Side-chain changes in a minibinder against the ATP synthase epsilon chain

The target was the ATP synthase epsilon chain from Nostoc sp.

Target sequence: MTLTVRVISPDKTVWDAEADEVILPSTTGQLGILSGHAPLLTALDTGVLRVRTSKSQNWQAIALLGGFAEVEEDEVTILVNGGERGDTINLEEARTAYSQAQTKLNQVPAGDRQAQIQANQAFKRARARFQAAGGLA

Starting minibinder sequence: MTNEEAIEEVAEILKDDDPRMVEAFLRRLRDYLPKGPGILEFIAENDSFNLAIVRRGGVLTKTTTPRPPN

The two are predicted to dock like this:
């Protein structure tokens, strides 16, 4: 038995394939989905979706910019504000962007909560892209 | 909280997101909630507070935590 996995943004279908395993970047942590998983609707954090494809057993990575996932009857439907396949991301550019976002986050004054939230979101986006491109973070 | 109340809260949280994504999510949520005891986890942060709307074991709850001041 396999999962059917679709990742859909407002503009396009980012991913559509069969998989043996999916790891969701849920807001409560990483969540692994296998065939037979109970019905679930969850919010997703800005992070990396990992899919182990049925054909190759290779892991593919997709950077997600927040959204939600529904699991029902071996179908995993992921609707996101934006998505980017890791194999389309330049690793060195993503590494630089990640380092810069981390530095900017570390420079935000502790008392400026809105700036902290915005910098943290930018950091999560940069980290997700770096990780999806193959970076270790 | 009722299913309708949860849908309204989620809609307010998502009002500034892409309308196509929001419409798709709210439609799925409206269809999902009545079907049974399936799990719902919706956790959001904004400028003023953290909000969690969770269903586990068929129990739908809302928790709002003010974010700390400066």
């Amino acid at each position: 038995m396999t999962l059917t996995v679709r990742v859909i943004s407002p503009d396009k279908t980012v991913w559509d394939a069969e998989a043996d395993e999916v790891i969701l970047p849920s807001t409560t942590g990483q969540l692994g989905i296998l065939s037979g998983h109970a019905p679930l609707l969850t919010a997703l954090d800005t992070g990396v979706l990992r899919v182990r494809t049925s054909k190759s057993q290779n892991w593919q990575a997709i950077a997600l910019l927040g959204g939600f996932a529904e699991v029902e009857e071996d179908e995993v439907t992921i609707l996101v504000n934006g998505g980017e396949r890791g194999d389309t991301i330049n690793l060195e550019e993503a590494r630089t962007a990640y380092s810069q976002a981390q530095t900017k986050l570390n420079q935000v004054p502790a008392g400026d909560r809105q700036a902290q939230i915005q910098a943290n979101q930018a950091f999560k986006r940069a980290r997700a892209r770096f990780q999806a491109a193959g970076g270790l973070a | 909280m009722t299913n309708e109340e949860a849908i309204e809260e989620v809609a307010e949280i998502l009002k500034d997101d892409d309308p196509r994504m929001v419409e798709a999510f709210l439609r799925r949520l409206r269809d999902y909630l009545p079907k049974g005891p399936g799990i719902l986890e919706f956790i959001a942060e904004n400028d003023s507070f953290n909000l969690a709307i969770v269903r586990r074991g068929g129990v739908l709850t809302k928790t709002t935590t003010p974010r700390p001041p400066n």

All structures and effects here were computed, with each outcome judged from a predicted interface rather than by experiment.

1. The first mutant carried arginine in place of Asp31, in the binder's second helix, and threonine in place of Ala52, in its second strand. It scored below its parent, the starting design. Neither original residue had a steady contact with the target, and the mutant could not be placed reliably, so the contacts did not explain the loss.

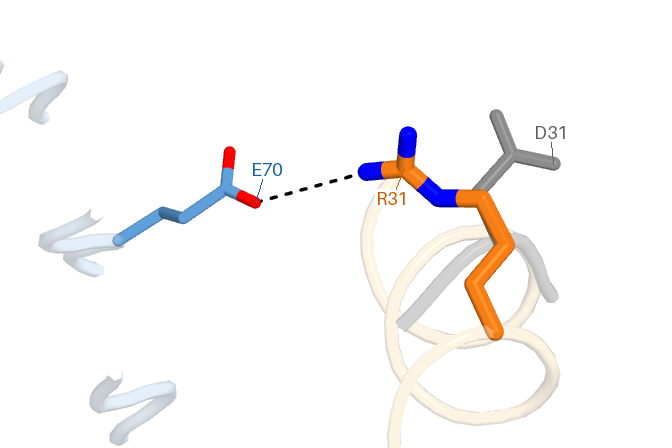
Arginine (orange) in place of binder Asp31 (gray), with target Glu70 (blue). Dashes in these pictures mark polar contacts in a single prediction; a bond that most other predictions lack is treated as absent in the text.

2. With leucine in place of Tyr32 in the second helix and isoleucine in place of Leu40 in the first strand, computed binding went down. Binder Tyr32 had rested against target Leu40 and Leu41 and hydrogen-bonded to the Leu41 backbone, while binder Leu40 had also touched target Leu41. A leucine side chain cannot make that hydrogen bond, which may have mattered, but the mutant's position was uncertain and either mutation could have been responsible.

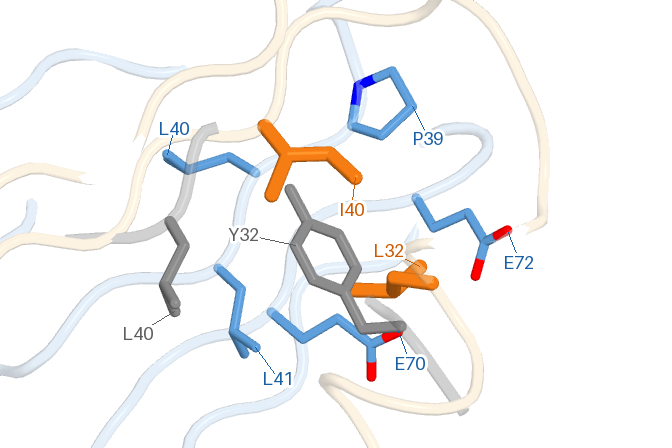
Leucine in place of binder Tyr32 and isoleucine in place of binder Leu40, with target Pro39, Leu40, Leu41, Glu70 and Glu72.

3. Two loop mutations, leucine in place of Asp18 and phenylalanine in place of Asp47, gave lower predicted affinity. Asp18 had only grazed target Pro10 and Asn81, and Asp47 had grazed target Arg113. No dependable complex emerged. Hydrophobic side chains may have been a poor trade for charged ones in loops with so little target surface against them.

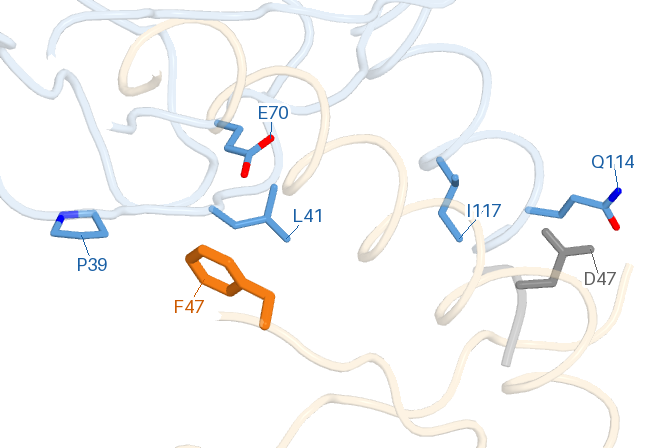
Phenylalanine in place of binder Asp47, overlaid on the parent's pose, with target residues including Gln114 and Ile117.

4. Threonine in place of Arg28 in the second helix, with histidine in place of Lys35 in the following loop, came out behind in the prediction. Arg28 had formed a salt bridge with target Glu70 and leaned on Thr77, and Lys35 had paired with target Glu72. The new arrangement was unresolved, but removing two positive charges opposite these glutamates was a likely cost.

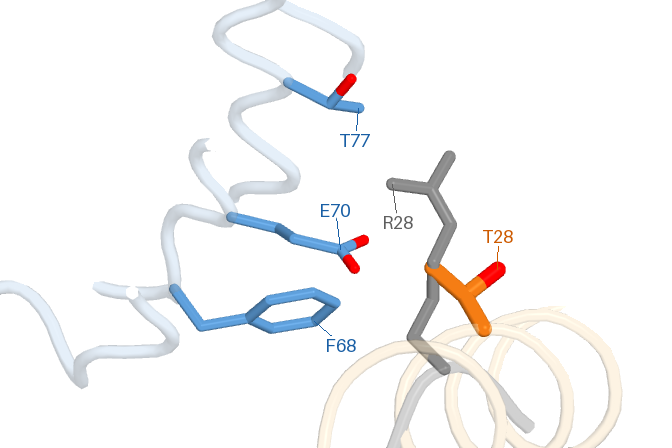
Threonine in place of binder Arg28, overlaid on the parent's pose, with target Phe68, Glu70 and Thr77.

5. The second helix next received tyrosine in place of Arg20 and histidine in place of Met21, and computed binding fell. In the parent, Arg20 had touched target Pro10 and formed a salt bridge with Asp11, while Met21 had lain against target Phe68. Losing the charge pair or bringing a more polar group to the aromatic ring could have hurt, though there was no trustworthy structure to check.

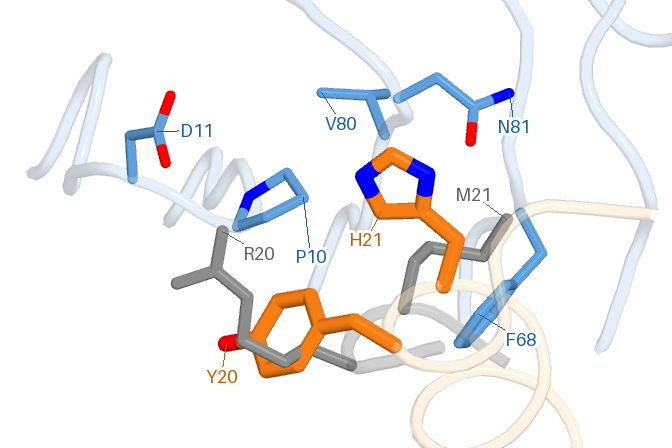
Tyrosine in place of binder Arg20 and histidine in place of Met21, overlaid on the parent's pose, with target Pro10, Asp11, Phe68, Val80 and Asn81.

6. A mutant with histidine in place of Asp47 and glutamine in place of Arg67, both in loops, scored below the parent. Asp47 had only brushed target Arg113, and Arg67 had no consistent partner. With the mutant's placement also in doubt, the contacts offered no clear reason.

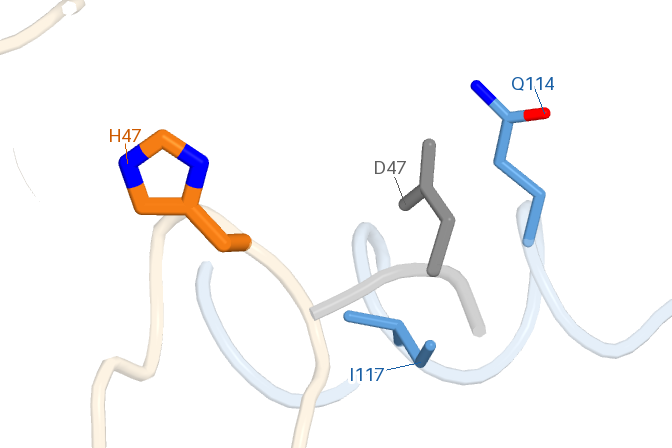
Histidine in place of binder Asp47, overlaid on the parent's pose, with target Gln114 and Ile117.

7. Lysine in place of Arg20 in the second helix and glutamine in place of the loop residue Lys35 lowered predicted affinity. The original residues had made salt bridges with target Asp11 and Glu72, respectively. Lysine keeps the charge with a shorter reach, whereas glutamine is neutral, so weaker charge pairing was plausible, although the complex was not modelled with confidence. The starting design remained the parent.

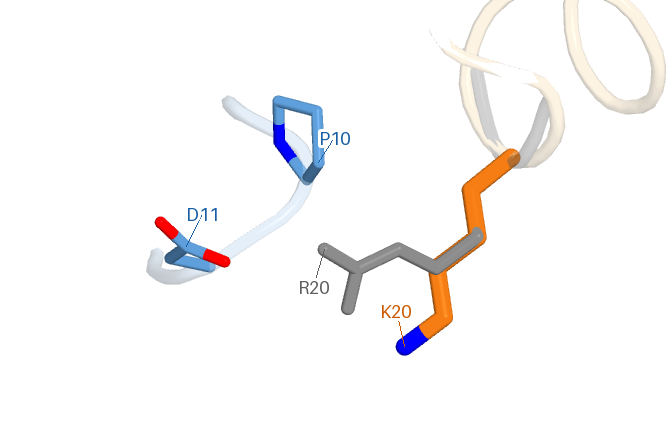
Lysine in place of binder Arg20, overlaid on the parent's pose, with target Pro10 and Asp11.

8. The first strand took valine in place of Phe42 and alanine in place of Glu45, and computed binding went up sharply. Phe42 had skimmed target Ala43, and Val42 now skimmed target Leu41. Glu45 had lacked a steady partner, whereas Ala45 sat against target Thr27. The binder also shifted: its Ala24 met target Phe68 and its Arg28 packed against target Leu41 and Glu70, while its Arg20 left target Pro10 and its Tyr32 left target Leu40 and Leu41. Smaller side chains may have let the strand settle differently, though neither mutation was tested alone. This mutant became the parent.

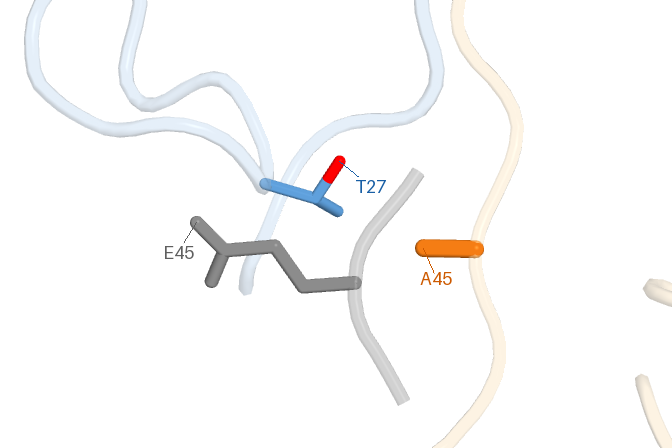
Alanine in place of binder Glu45, with target Thr27 and the earlier binder overlaid on the new pose.

9. Valine in place of Met21 in the second helix, together with glutamate in place of Ile43 in the first strand, scored far below the new parent. Met21 had spanned target Gly67, Phe68, Leu79, Val80 and Asn81, but the shorter valine reached only Gly66 and Gly67. Glu43 kept the backbone hydrogen bonds to target Leu41 and Ala43, while exchanging isoleucine's packing against Thr28 and Thr42 for a hydrogen bond to Thr28 and contact with target Leu40. Binder Asn50 also lost its hold on target Thr27. The lost packing probably outweighed gains elsewhere, such as binder Phe25 meeting target Thr42.

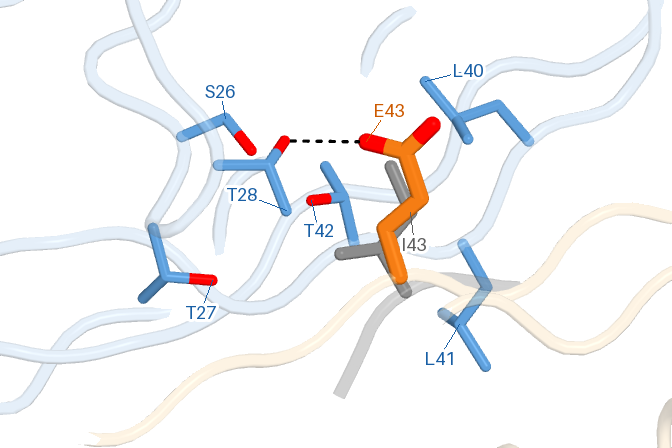
Glutamate in place of binder Ile43, with target Ser26, Thr27, Thr28, Leu40, Leu41 and Thr42.

10. With arginine in place of Phe25 and valine in place of Leu29, both in the second helix, predicted affinity was much lower. Both original residues had covered target Leu41, and Phe25 had also met target Phe68. The mutant found no convincing position. A charge and a shortened side chain were presumably ill suited to this hydrophobic patch.

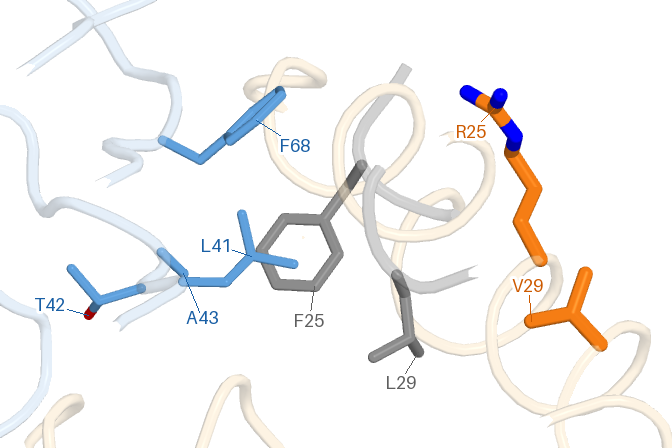
Arginine in place of binder Phe25 and valine in place of Leu29, overlaid on the parent's pose, with target Leu41, Thr42, Ala43 and Phe68.

11. Arginine in place of Asp31 and leucine in place of Tyr32, neighbours in the second helix, came out ahead in the prediction. Asp31 had made no steady contact, but Arg31 formed salt bridges with target Glu70 and Glu72. Leu32 gave up tyrosine's hydrogen bonds to those glutamates and packed against both of them and target Leu41. Binder Lys35 regained its salt bridge with Glu72, while binder Asn70 lost its packing against target Asn120. Better charge matching probably helped. Each mutation had appeared in a losing pair in mutant 1 or 2, suggesting that its value depended on the accompanying mutation or the shifted pose. Both were carried forward in the new parent.

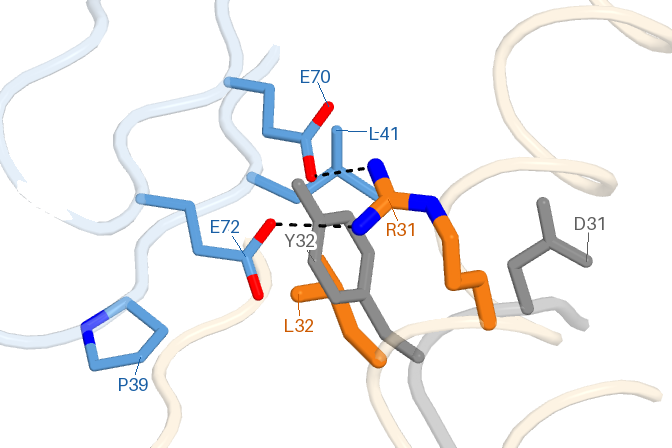
Arginine in place of binder Asp31 and leucine in place of Tyr32, with target Pro39, Leu41, Glu70 and Glu72.

12. Glutamate in place of Arg31 in the second helix and leucine in place of Ile43 in the first strand sent computed binding down. Glu31 lost both salt bridges, as expected for an acid near target Glu70 and Glu72, and binder Leu32 lost contact with that pair, although binder Arg28 gained a bridge to Glu72. Leu43 preserved the backbone hydrogen bonds and the contact with target Thr42, but touched target Leu40 instead of Thr28. The charge reversal seemed the likelier cause, without being isolated.

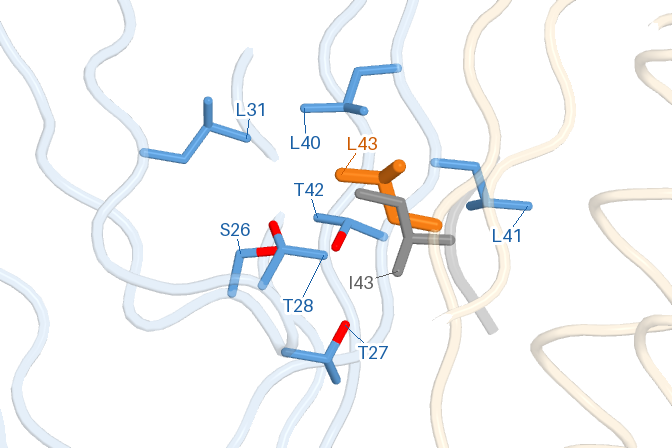
Leucine in place of binder Ile43, with target residues including Thr28, Leu40, Leu41 and Thr42.

13. A mutant bearing tyrosine in place of Ala24 in the second helix and tryptophan in place of Arg67 in the terminal loop scored below the parent. Ala24 had fitted against target Phe68; the bulkier tyrosine met target Leu79 instead, and binder Arg28 lost Phe68 too. Trp67 still touched target Thr27 and Asp45 and added a hydrogen bond to the Thr27 backbone, but could not keep arginine's salt bridge with Asp45. Either the thinner cover over Phe68 or the missing charge may have explained the drop.

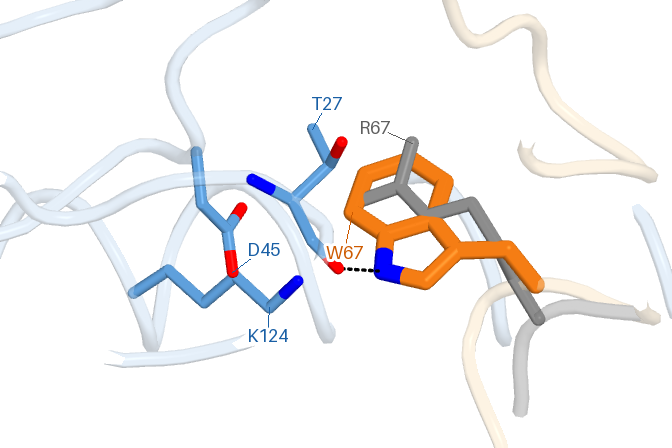
Tryptophan in place of binder Arg67, with target Thr27, Asp45 and Lys124.

14. Glutamate in place of both Met21, in the second helix, and Ile39, in the loop before the first strand, left predicted affinity far lower. Met21 had nestled against target Gly67, Phe68 and Leu79, and Ile39 against target Ala38. No reliable structure resulted, but carboxylates are costly to withdraw from water, and these nonpolar partners probably offered little in return.

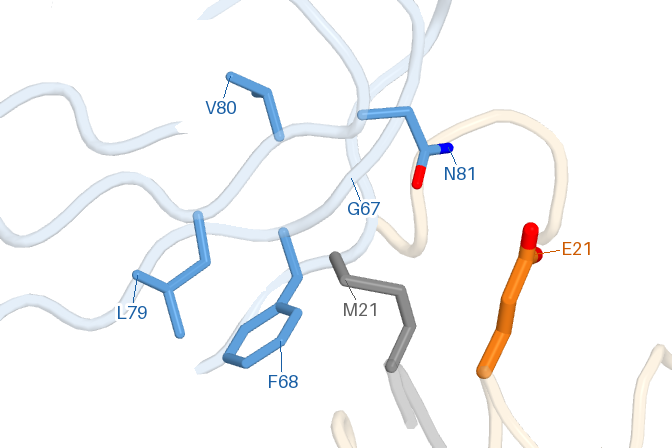
Glutamate in place of binder Met21, overlaid on the parent's pose, with target Gly67, Phe68, Leu79, Val80 and Asn81.

15. With glycine in place of Glu41 and leucine in place of Val42, both in the first strand, the mutant came out far behind in the prediction. Binder Glu41 had made backbone hydrogen bonds with target Pro39 and Leu41 and touched target Leu40, while Val42 had rested on target Leu41. The mutant's position could not be established. Flexible glycine may have loosened the strand pairing, and leucine, larger than valine and less inclined to form strands, may have fitted poorly.

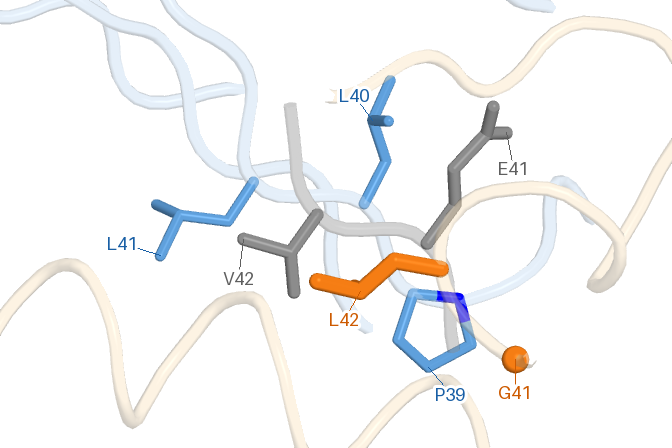
Glycine in place of binder Glu41 and leucine in place of Val42, overlaid on the parent's pose, with target Pro39, Leu40 and Leu41.

16. Tyrosine in place of Met21 in the second helix and aspartate in place of Asn70 at the binder's C terminus left computed binding about level. Tyr21 kept the contacts with target Gly67 and Phe68, lost Leu79 and added a hydrogen bond to the Gly67 backbone, perhaps an even trade. Binder residue 70 was peripheral in either form, only brushing target Asn120 and, as asparagine, Lys124. The parent was retained.

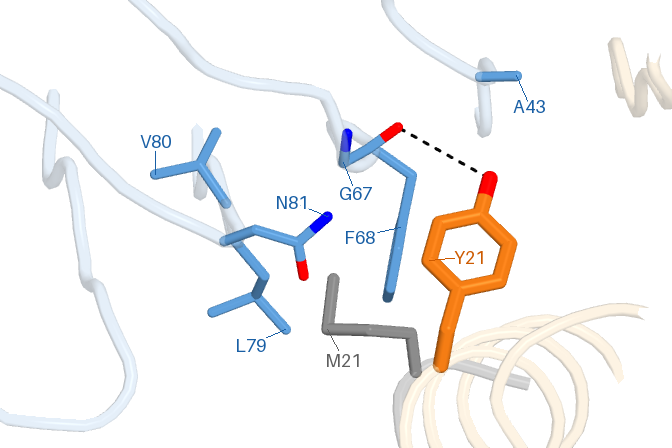
Tyrosine in place of binder Met21, with target residues including Gly67, Phe68 and Leu79.

The best design overall was mutant 11, which scored far above the start in the prediction. It carried arginine in place of Asp31, leucine in place of Tyr32, valine in place of Phe42 and alanine in place of Glu45.

Final sequence: MTNEEAIEEVAEILKDDDPRMVEAFLRRLRRLLPKGPGILEVIAANDSFNLAIVRRGGVLTKTTTPRPPN

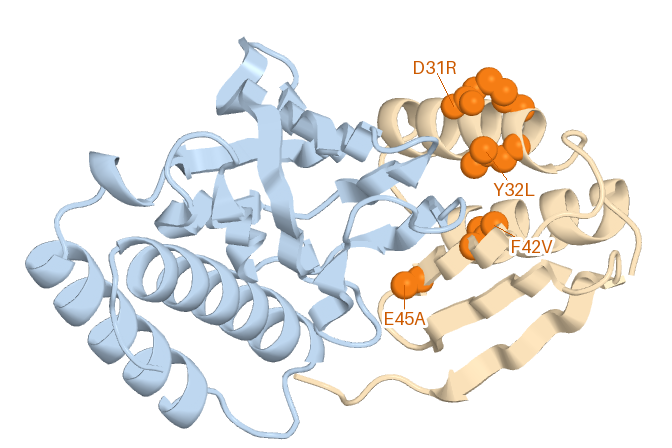
The whole final complex, with the target in pale blue, the binder in pale orange and the side chains that differ from the start as orange spheres.

Because the mutations came in pairs, the preferences of single positions remained inferences. The predictions favored a binder strand paired with the target backbone, with binder Glu41 and Ile43 hydrogen-bonded to target Pro39, Leu41 and Ala43. They favored beta-branched valine and isoleucine at binder positions 42 and 43, and a small residue at 45 against target Thr27, which binder Asn50 and Arg67 also contacted.

Along the second helix, the predictions favored a hydrophobic face over target Leu41, Phe68 and Leu79, built from binder Met21, Ala24, Phe25, Leu29 and Leu32. Position 21 appeared to need enough reach to cover Phe68, with tyrosine tolerated, while position 24 appeared best kept small. Around this face they favored positive charge: binder Arg28, Arg31 and Lys35 opposite target Glu70 and Glu72, and binder Arg67 opposite target Asp45. They disfavored mutants that removed or reversed those charges, put charged side chains at binder positions 21, 25, 39 or 43, or brought glycine and extra bulk into the pairing strand.